Scientist: The target is a DUF4365 domain-containing protein, with this sequence: MKHLNDFPKRDRNHRIERLAISAFEHFLSDSNDFFIQSKDINDYGVDYQLEITTNGQATNIRLFVQLKGTEQELNNDGSVSISVNRANLNYLLMHPYSFYVCFHAPSDTLKITFADSVIRSYEQSEKNGLSKKL

The starting minibinder is: DDDEKVKRTLEFTFFLPDGRELRITARLRGDEITVTARIFNVDDDDDDDDDDDEVRYSWDVPEDEIFRRVGDEELSPKVRIALLFIKALKRNR

This is the structural model for those sequences.
Amino acid sequence: MKHLNDFPKRDRNHRIERLAISAFEHFLSDSNDFFIQSKDINDYGVDYQLEITTNGQATNIRLFVQLKGTEQELNNDGSVSISVNRANLNYLLMHPYSFYVCFHAPSDTLKITFADSVIRSYEQSEKNGLSKKL
Amino acid sequence: DDDEKVKRTLEFTFFLPDGRELRITARLRGDEITVTARIFNVDDDDDDDDDDDEVRYSWDVPEDEIFRRVGDEELSPKVRIALLFIKALKRNR
Repeated sequence: MKHLNDFPKRDRNHRIERLAISAFEHFLSDSNDFFIQSKDINDYGVDYQLEITTNGQATNIRLFVQLKGTEQELNNDGSVSISVNRANLNYLLMHPYSFYVCFHAPSDTLKITFADSVIRSYEQSEKNGLSKKL
Repeated sequence: DDDEKVKRTLEFTFFLPDGRELRITARLRGDEITVTARIFNVDDDDDDDDDDDEVRYSWDVPEDEIFRRVGDEELSPKVRIALLFIKALKRNR
């Protein structure tokens, strides 16, 4: 029975994704500065819409987040490389405060980069599916 | 060694106008947050000097110091958002 449902890579991707979700939402739930307005917003890679609150008051400042997780080794400068699809990046760039969050499980670190910072690196690369450092 | 346990790390990466990378790292150790700002891609000597601009806080992040090093109104709103994330790191200590 063990080989009748061969999904060899999906279980690992889902585990790392769940670890990233747990880390990010645990961080958010310990704070009164962020409210999760929605999750899994669309098929274009926006995982969260957050609202910033200040002293319990809504500010109507919205943040759009794509969440990633990885177990890869850090680069020599302490960054991680993630794959970024240009169409997904273009969608995030339609919002002024959109960013990638990558949970690096071995170091228990949330690495955060704004989407417009990523587009600068993308324009310097000729690859169709770019790896970006975070 | 219990004093060296890091409970959670946040790390933000920005590009400065001249193309250099600014990395702001916040580490919670015990009830102290250490915030380090490092600039990469133009250091030809030691890119891993974590103590260049290390400042230790009990409660507040020195926004003026970070903004002075950034020097760019375009990045100022993003740095403010990063500081809110760092503040949340110690919210319920």

All structures and binding outcomes here are computed, not measured.

Is binding preserved, improved or reduced following the binder mutations E11F+F14W+D48E+L84M?

Colleague: Reduced, by prediction, so the starting design remains our reference. On the binder's first strand, E11F gives up a salt bridge to target K111 and a backbone hydrogen bond to target L110. Those losses may outweigh its new packing against target L134 and that of binder M84 against target D33, though no mutation is isolated.

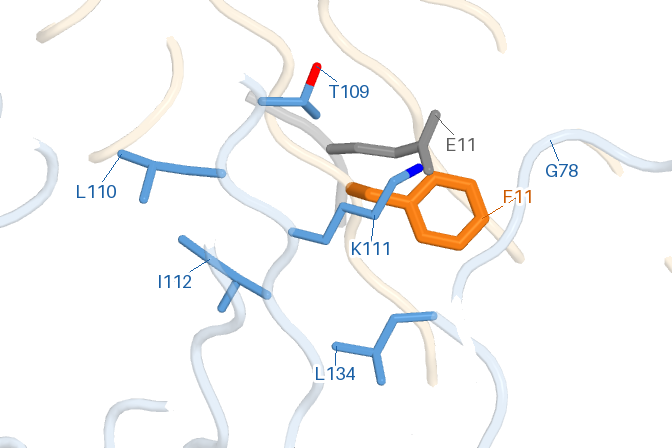
E11F, with the old side chain gray, the new one orange, and target residues including L110, K111 and L134 blue. In every panel, a dashed line is a polar contact in that particular model; the text follows the consensus of the predictions, so the two can differ.

Scientist: How does binding shift, if at all, with L84I+A88V+L89I?

Colleague: Predicted binding drops sharply, with no reliable bound arrangement. In the reference, these residues of the binder's second helix lie against target F27, F34 and I52. All three replacements branch close to the backbone, which may strain the helix or crowd that surface.

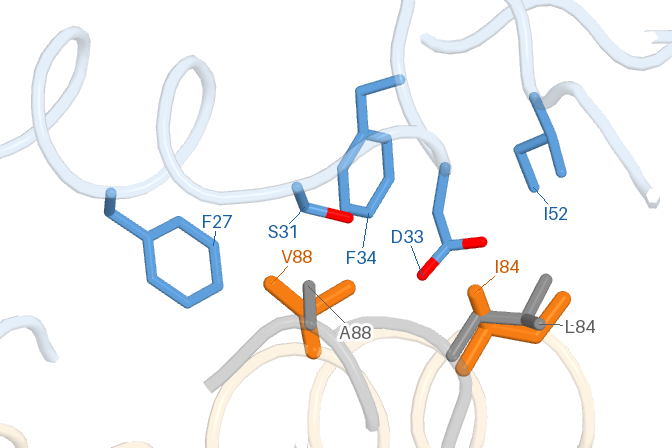
A88V and L84I beside target F27, F34 and I52.

Scientist: Would F12H+R23K hurt the binder's grip?

Colleague: Yes, the modelled grip is far weaker, and placement becomes uncertain. Binder F12 rests on target I112, where polar histidine probably fits poorly. Lysine keeps the charge of binder R23, but may not reproduce its hydrogen bond and salt bridge with target D77.

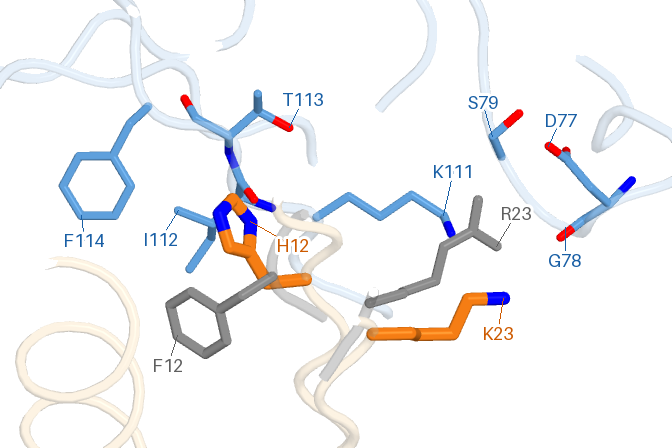
F12H and R23K, overlaid on the reference pose, near target D77 and I112.

Scientist: Does L10P+E11K+F14H+R91D gain or lose affinity compared with the reference?

Colleague: It loses much of its predicted affinity and finds no convincing fit. The binder's first strand normally pairs with the target backbone at L110 and I112. Proline could distort that strand, while E11K puts a positive charge beside target K111.

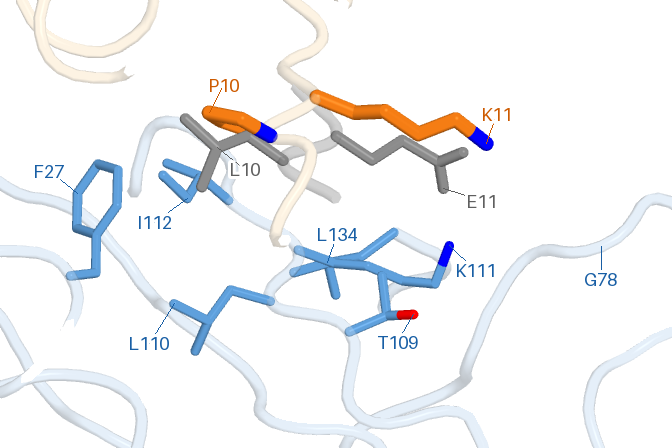
E11K and L10P near target F27, L110, K111 and I112.

Scientist: Which direction does binding move with P62L+E73P+K87R+N92Q?

Colleague: It stays about flat in the prediction, so the reference stands. Binder R87 gains a salt bridge to target D33, and binder Q92 packs against target F27 and hydrogen-bonds to its backbone. The other two positions lie in loops without lasting target contact. Why the added contacts bring no gain is unclear.

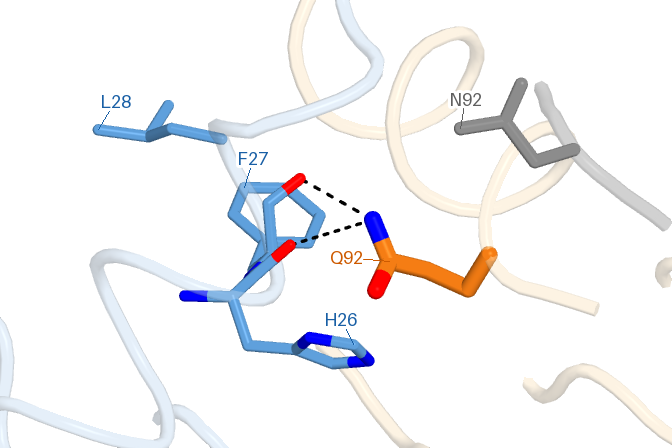
N92Q near target H26, F27 and L28, with the reference binder overlaid on the new pose.

Scientist: Does L10Y+L16I+K78E+L84V preserve, improve or reduce binding?

Colleague: It greatly reduces computed binding, leaving no dependable complex. Binder K78 lies against target F114 and pairs with target D116, so glutamate could turn attraction into repulsion. The other mutations may share the blame.

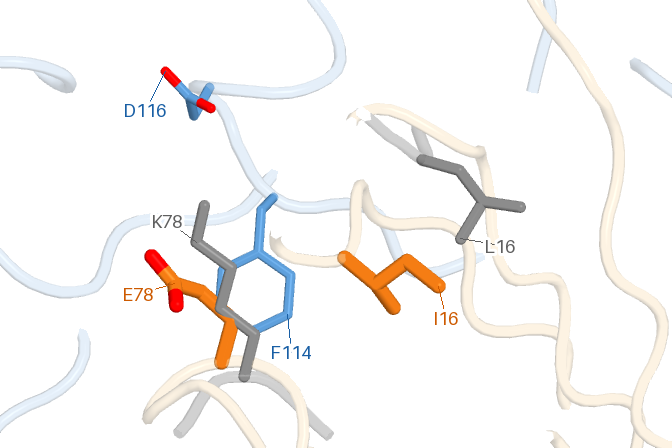
K78E and L16I with target F114 and D116.

Scientist: Can you tell me whether binding shifts with L10A+F14E+F85Y?

Colleague: It is predicted to fall steeply, and the binder's position is unresolved. Binder F85 occupies a hydrophobic pocket of target F27, F34, L63, F99 and I112, where a hydroxyl may be costly to bury. L10A also shortens a side chain touching target F27, and F14E brings charge to target F114.

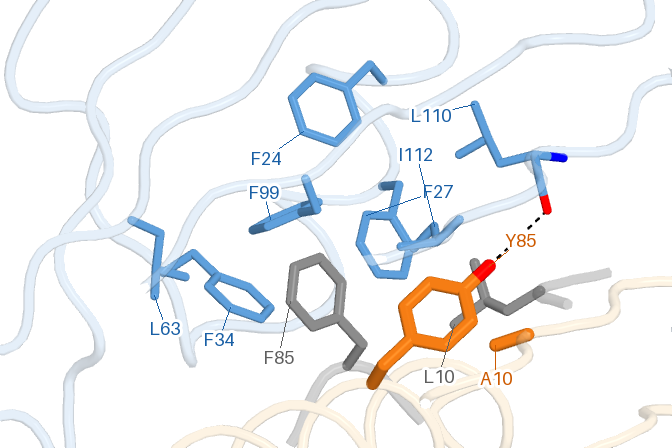
F85Y and L10A among target F27, F34, L63, F99 and I112.

Scientist: Would L16W+D48N weaken the hold on the target?

Colleague: No, binding is expected to hold steady, and the reference is unchanged. Binder residue 16 hydrogen-bonds to target R120 through its backbone both before and after, which may explain why tryptophan is tolerated. Binder residue 48 has no stable target contact either way.

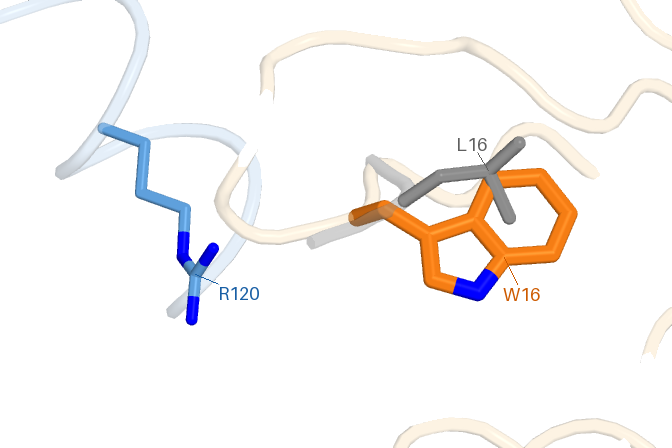
L16W beside target R120.

Scientist: Is affinity gained or lost with F15Y+L84H+K87R?

Colleague: Predicted affinity is gained, and this mutant becomes the reference. Binder Y15 lies against target S117 and R120, where phenylalanine met S117 and S121. Binder H84 keeps the contact with target I52, R87 only grazes target D33, and binder A88 gains a backbone hydrogen bond to D33. Rings with polar groups may suit these partly polar edges, but the credit belongs to the set.

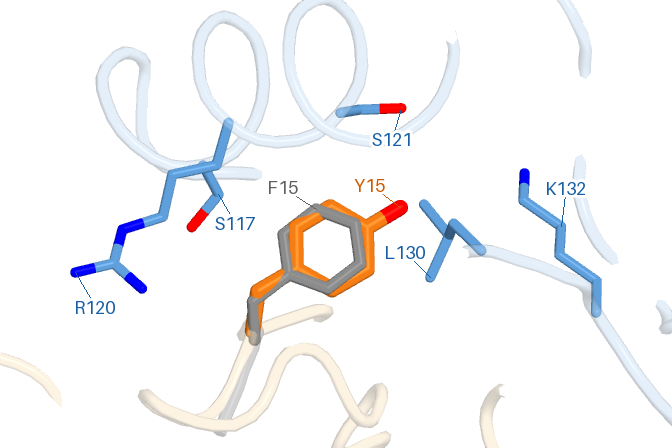
F15Y near target S117, R120 and S121.

Scientist: Which way does binding go with W59A+L89F?

Colleague: Upward in the model, so both mutations join the reference. Binder F89 touches target F27 as leucine did, and binder position 59 has no consistent target contact. Elsewhere, binder L10 trades target L110 for I112, binder F12 reaches target F99, and the salt bridge to target D77 disappears. The interface may settle differently, though neither mutation can be singled out.

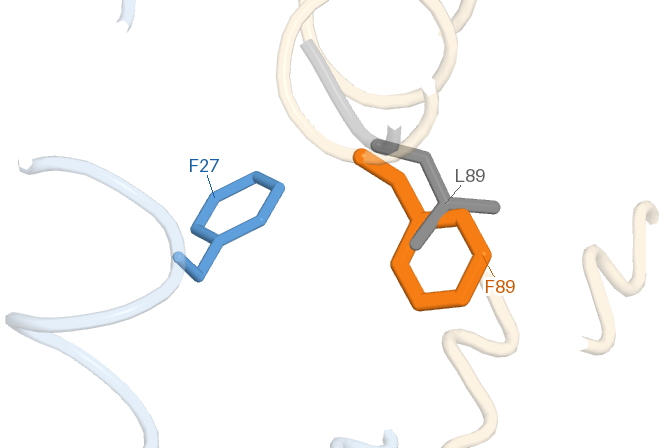
L89F beside target F27.

Scientist: Following L10R+E11K+F85L, is binding preserved, improved or reduced?

Colleague: Heavily reduced, by prediction, with no trustworthy pose. L10R brings charge to hydrophobic target F27 and I112, E11K removes the acidic partner of target K111, and F85L probably underfills its pocket. Any of these could contribute.

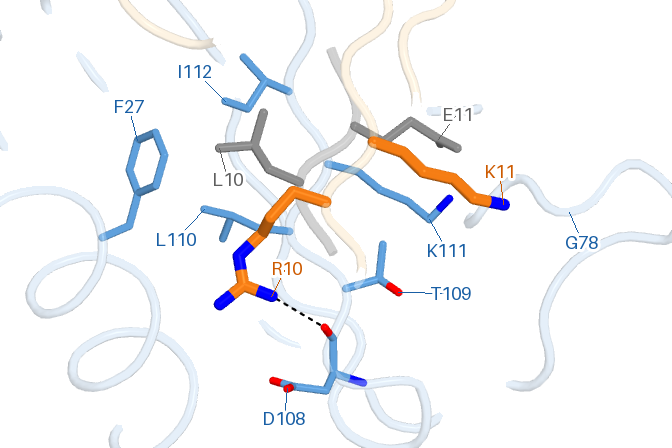
E11K and L10R near target F27, K111 and I112.

Scientist: What shift, if any, comes with Y15H+F85H?

Colleague: A large downward one in computed binding, without a settled complex. Histidine is smaller and more polar than binder F85, so it probably suits the hydrophobic pocket poorly. Y15H may also disturb packing along target S117, R120 and S121.

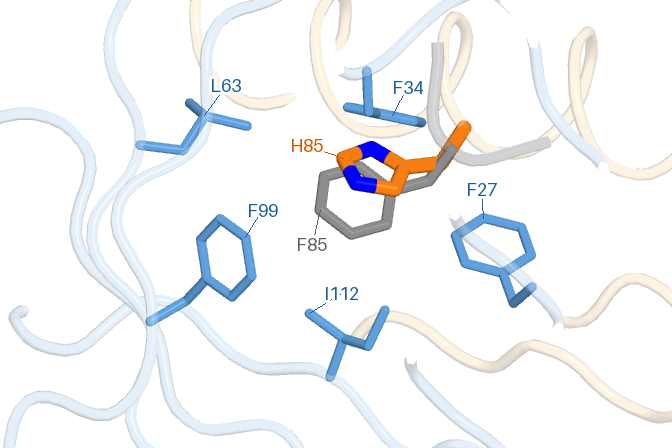
F85H among target F27, F34, L63, F99 and I112.

Scientist: Would E11P+R23V+H84Y+A88F loosen the binder's grip?

Colleague: Yes, severely in the prediction, which cannot place this mutant reliably. Proline lacks the amide hydrogen that binder E11 can offer for strand pairing, and cannot form its salt bridge. Binder A88 sits against target F27 and F34, where a ring may not fit, especially with a larger neighbor at binder position 84.

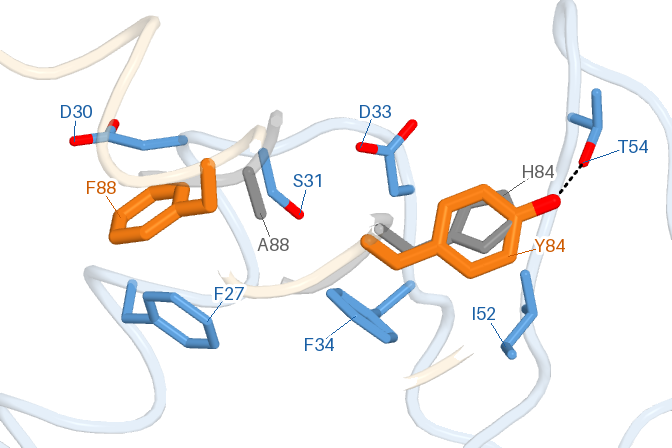
H84Y and A88F near target F27, F34 and I52.

Scientist: Does F14M+K78R+R91K gain or lose affinity against the reference?

Colleague: Neither; predicted affinity is about the same, and the mutant is not kept. Binder M14 and R78 still cover target F114, while binder R78 and K91 maintain the salt bridges to target D116 and D33. Similar chemistry seems sufficient here.

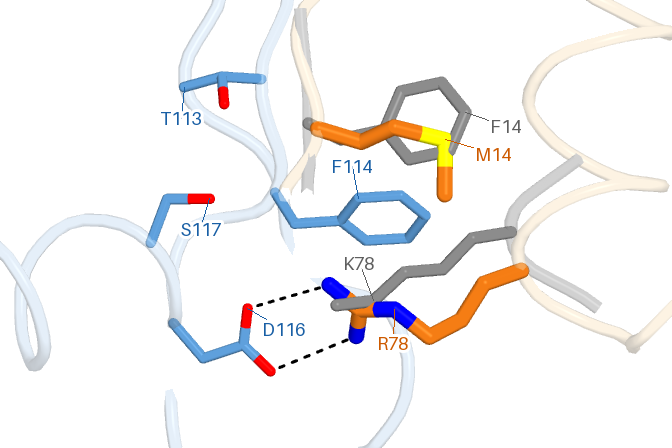
K78R and F14M beside target F114 and D116.

Scientist: Where does binding move with F14M+P17L+L75M+N92M?

Colleague: Upward, as modelled, making this the new reference. Binder N92 lay against target F27, whereas the longer, nonpolar M92 spans target H26, F27 and D30, although binder F89 loses its F27 contact. Binder M14 stays on target F114, and binder L17 and M75 make no persistent target contact. N92M is a plausible contributor, but is not tested alone.

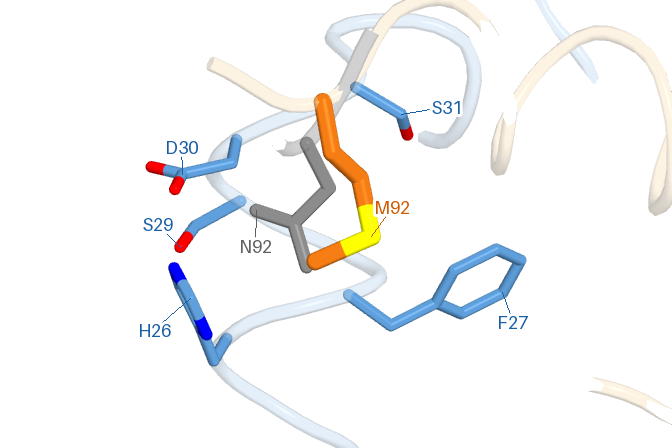
N92M near target H26, F27 and D30.

Scientist: Is binding improved, reduced or preserved with S76A+I81L?

Colleague: Preserved, by prediction, so the reference stays. Binder L81 keeps isoleucine's contacts with target I52, L63, Y97 and F114, though not F99, suggesting some tolerance for side-chain shape. Binder position 76 does not steadily engage the target in either form.

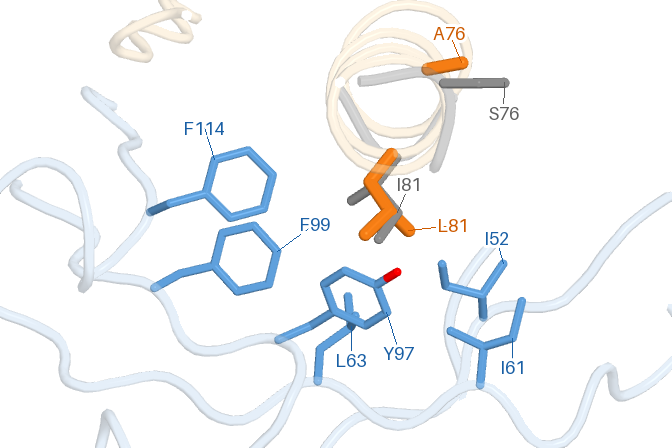
I81L and S76A with target I52, L63, Y97, F99 and F114.

Scientist: How does binding respond, if at all, to R23Y+A88Y+M92F?

Colleague: Expected binding falls a long way, and no clear pose emerges. Tyrosine may overfill the space binder A88 occupies against target F27, D33 and F34. The other mutations could disrupt the hydrogen bond to target D77 and the packing around target H26.

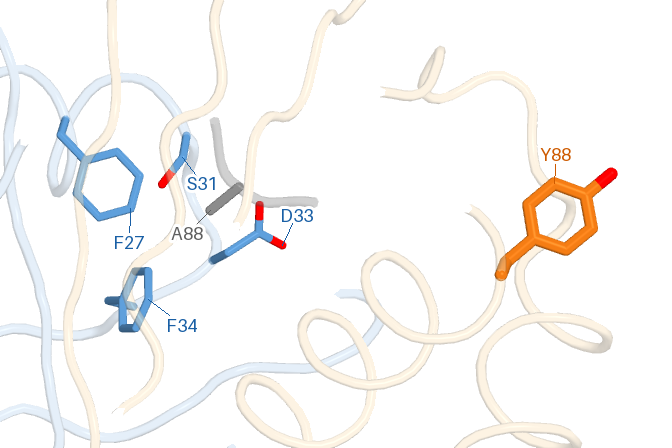
A88Y, overlaid on the reference pose, beside target F27, D33 and F34.

Scientist: Which design is best overall?

Colleague: The one carrying F14M+F15Y+P17L+W59A+L75M+L84H+K87R+L89F+N92M. It has a confidently modelled interface and is predicted to bind far better than the start.

Its sequence is: DDDEKVKRTLEFTMYLLDGRELRITARLRGDEITVTARIFNVDDDDDDDDDDDEVRYSADVPEDEIFRRVGDEEMSPKVRIALHFIRAFKRMR

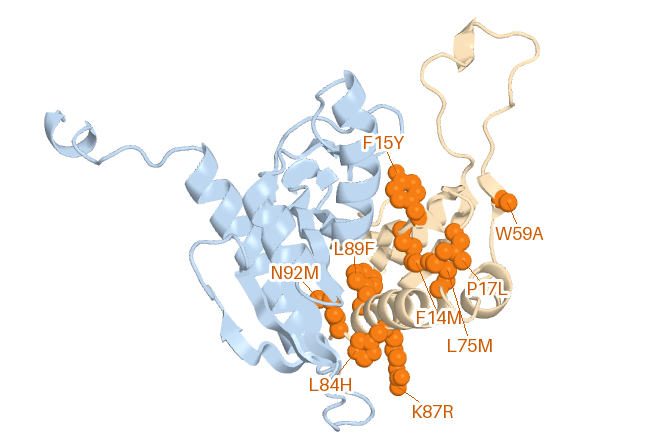
The final complex, with the target pale blue, the binder pale orange, and side chains that differ from the start as orange spheres.

Scientist: What does this target want from a binder?

Colleague: The predictions favor a strand paired with the target backbone around L110 and I112, plus a helix covering the adjacent hydrophobic surface. On the binder strand, they favor nonpolar L10 and F12, acidic E11 facing target K111, and phenylalanine or methionine at 14. On the binder helix, they favor F85 in the pocket, isoleucine or leucine at 81, and small A88.

Around that core, they favor positive side chains at binder 78 and 91, facing target D116 and D33, along with binder Y15, H84 and M92 at the edges. They disfavor proline in the pairing strand, reversed charges at binder 11 or 78, polar groups in the hydrophobic core, and extra bulk at binder 88. Since the mutations come in groups, each single-position preference remains an inference.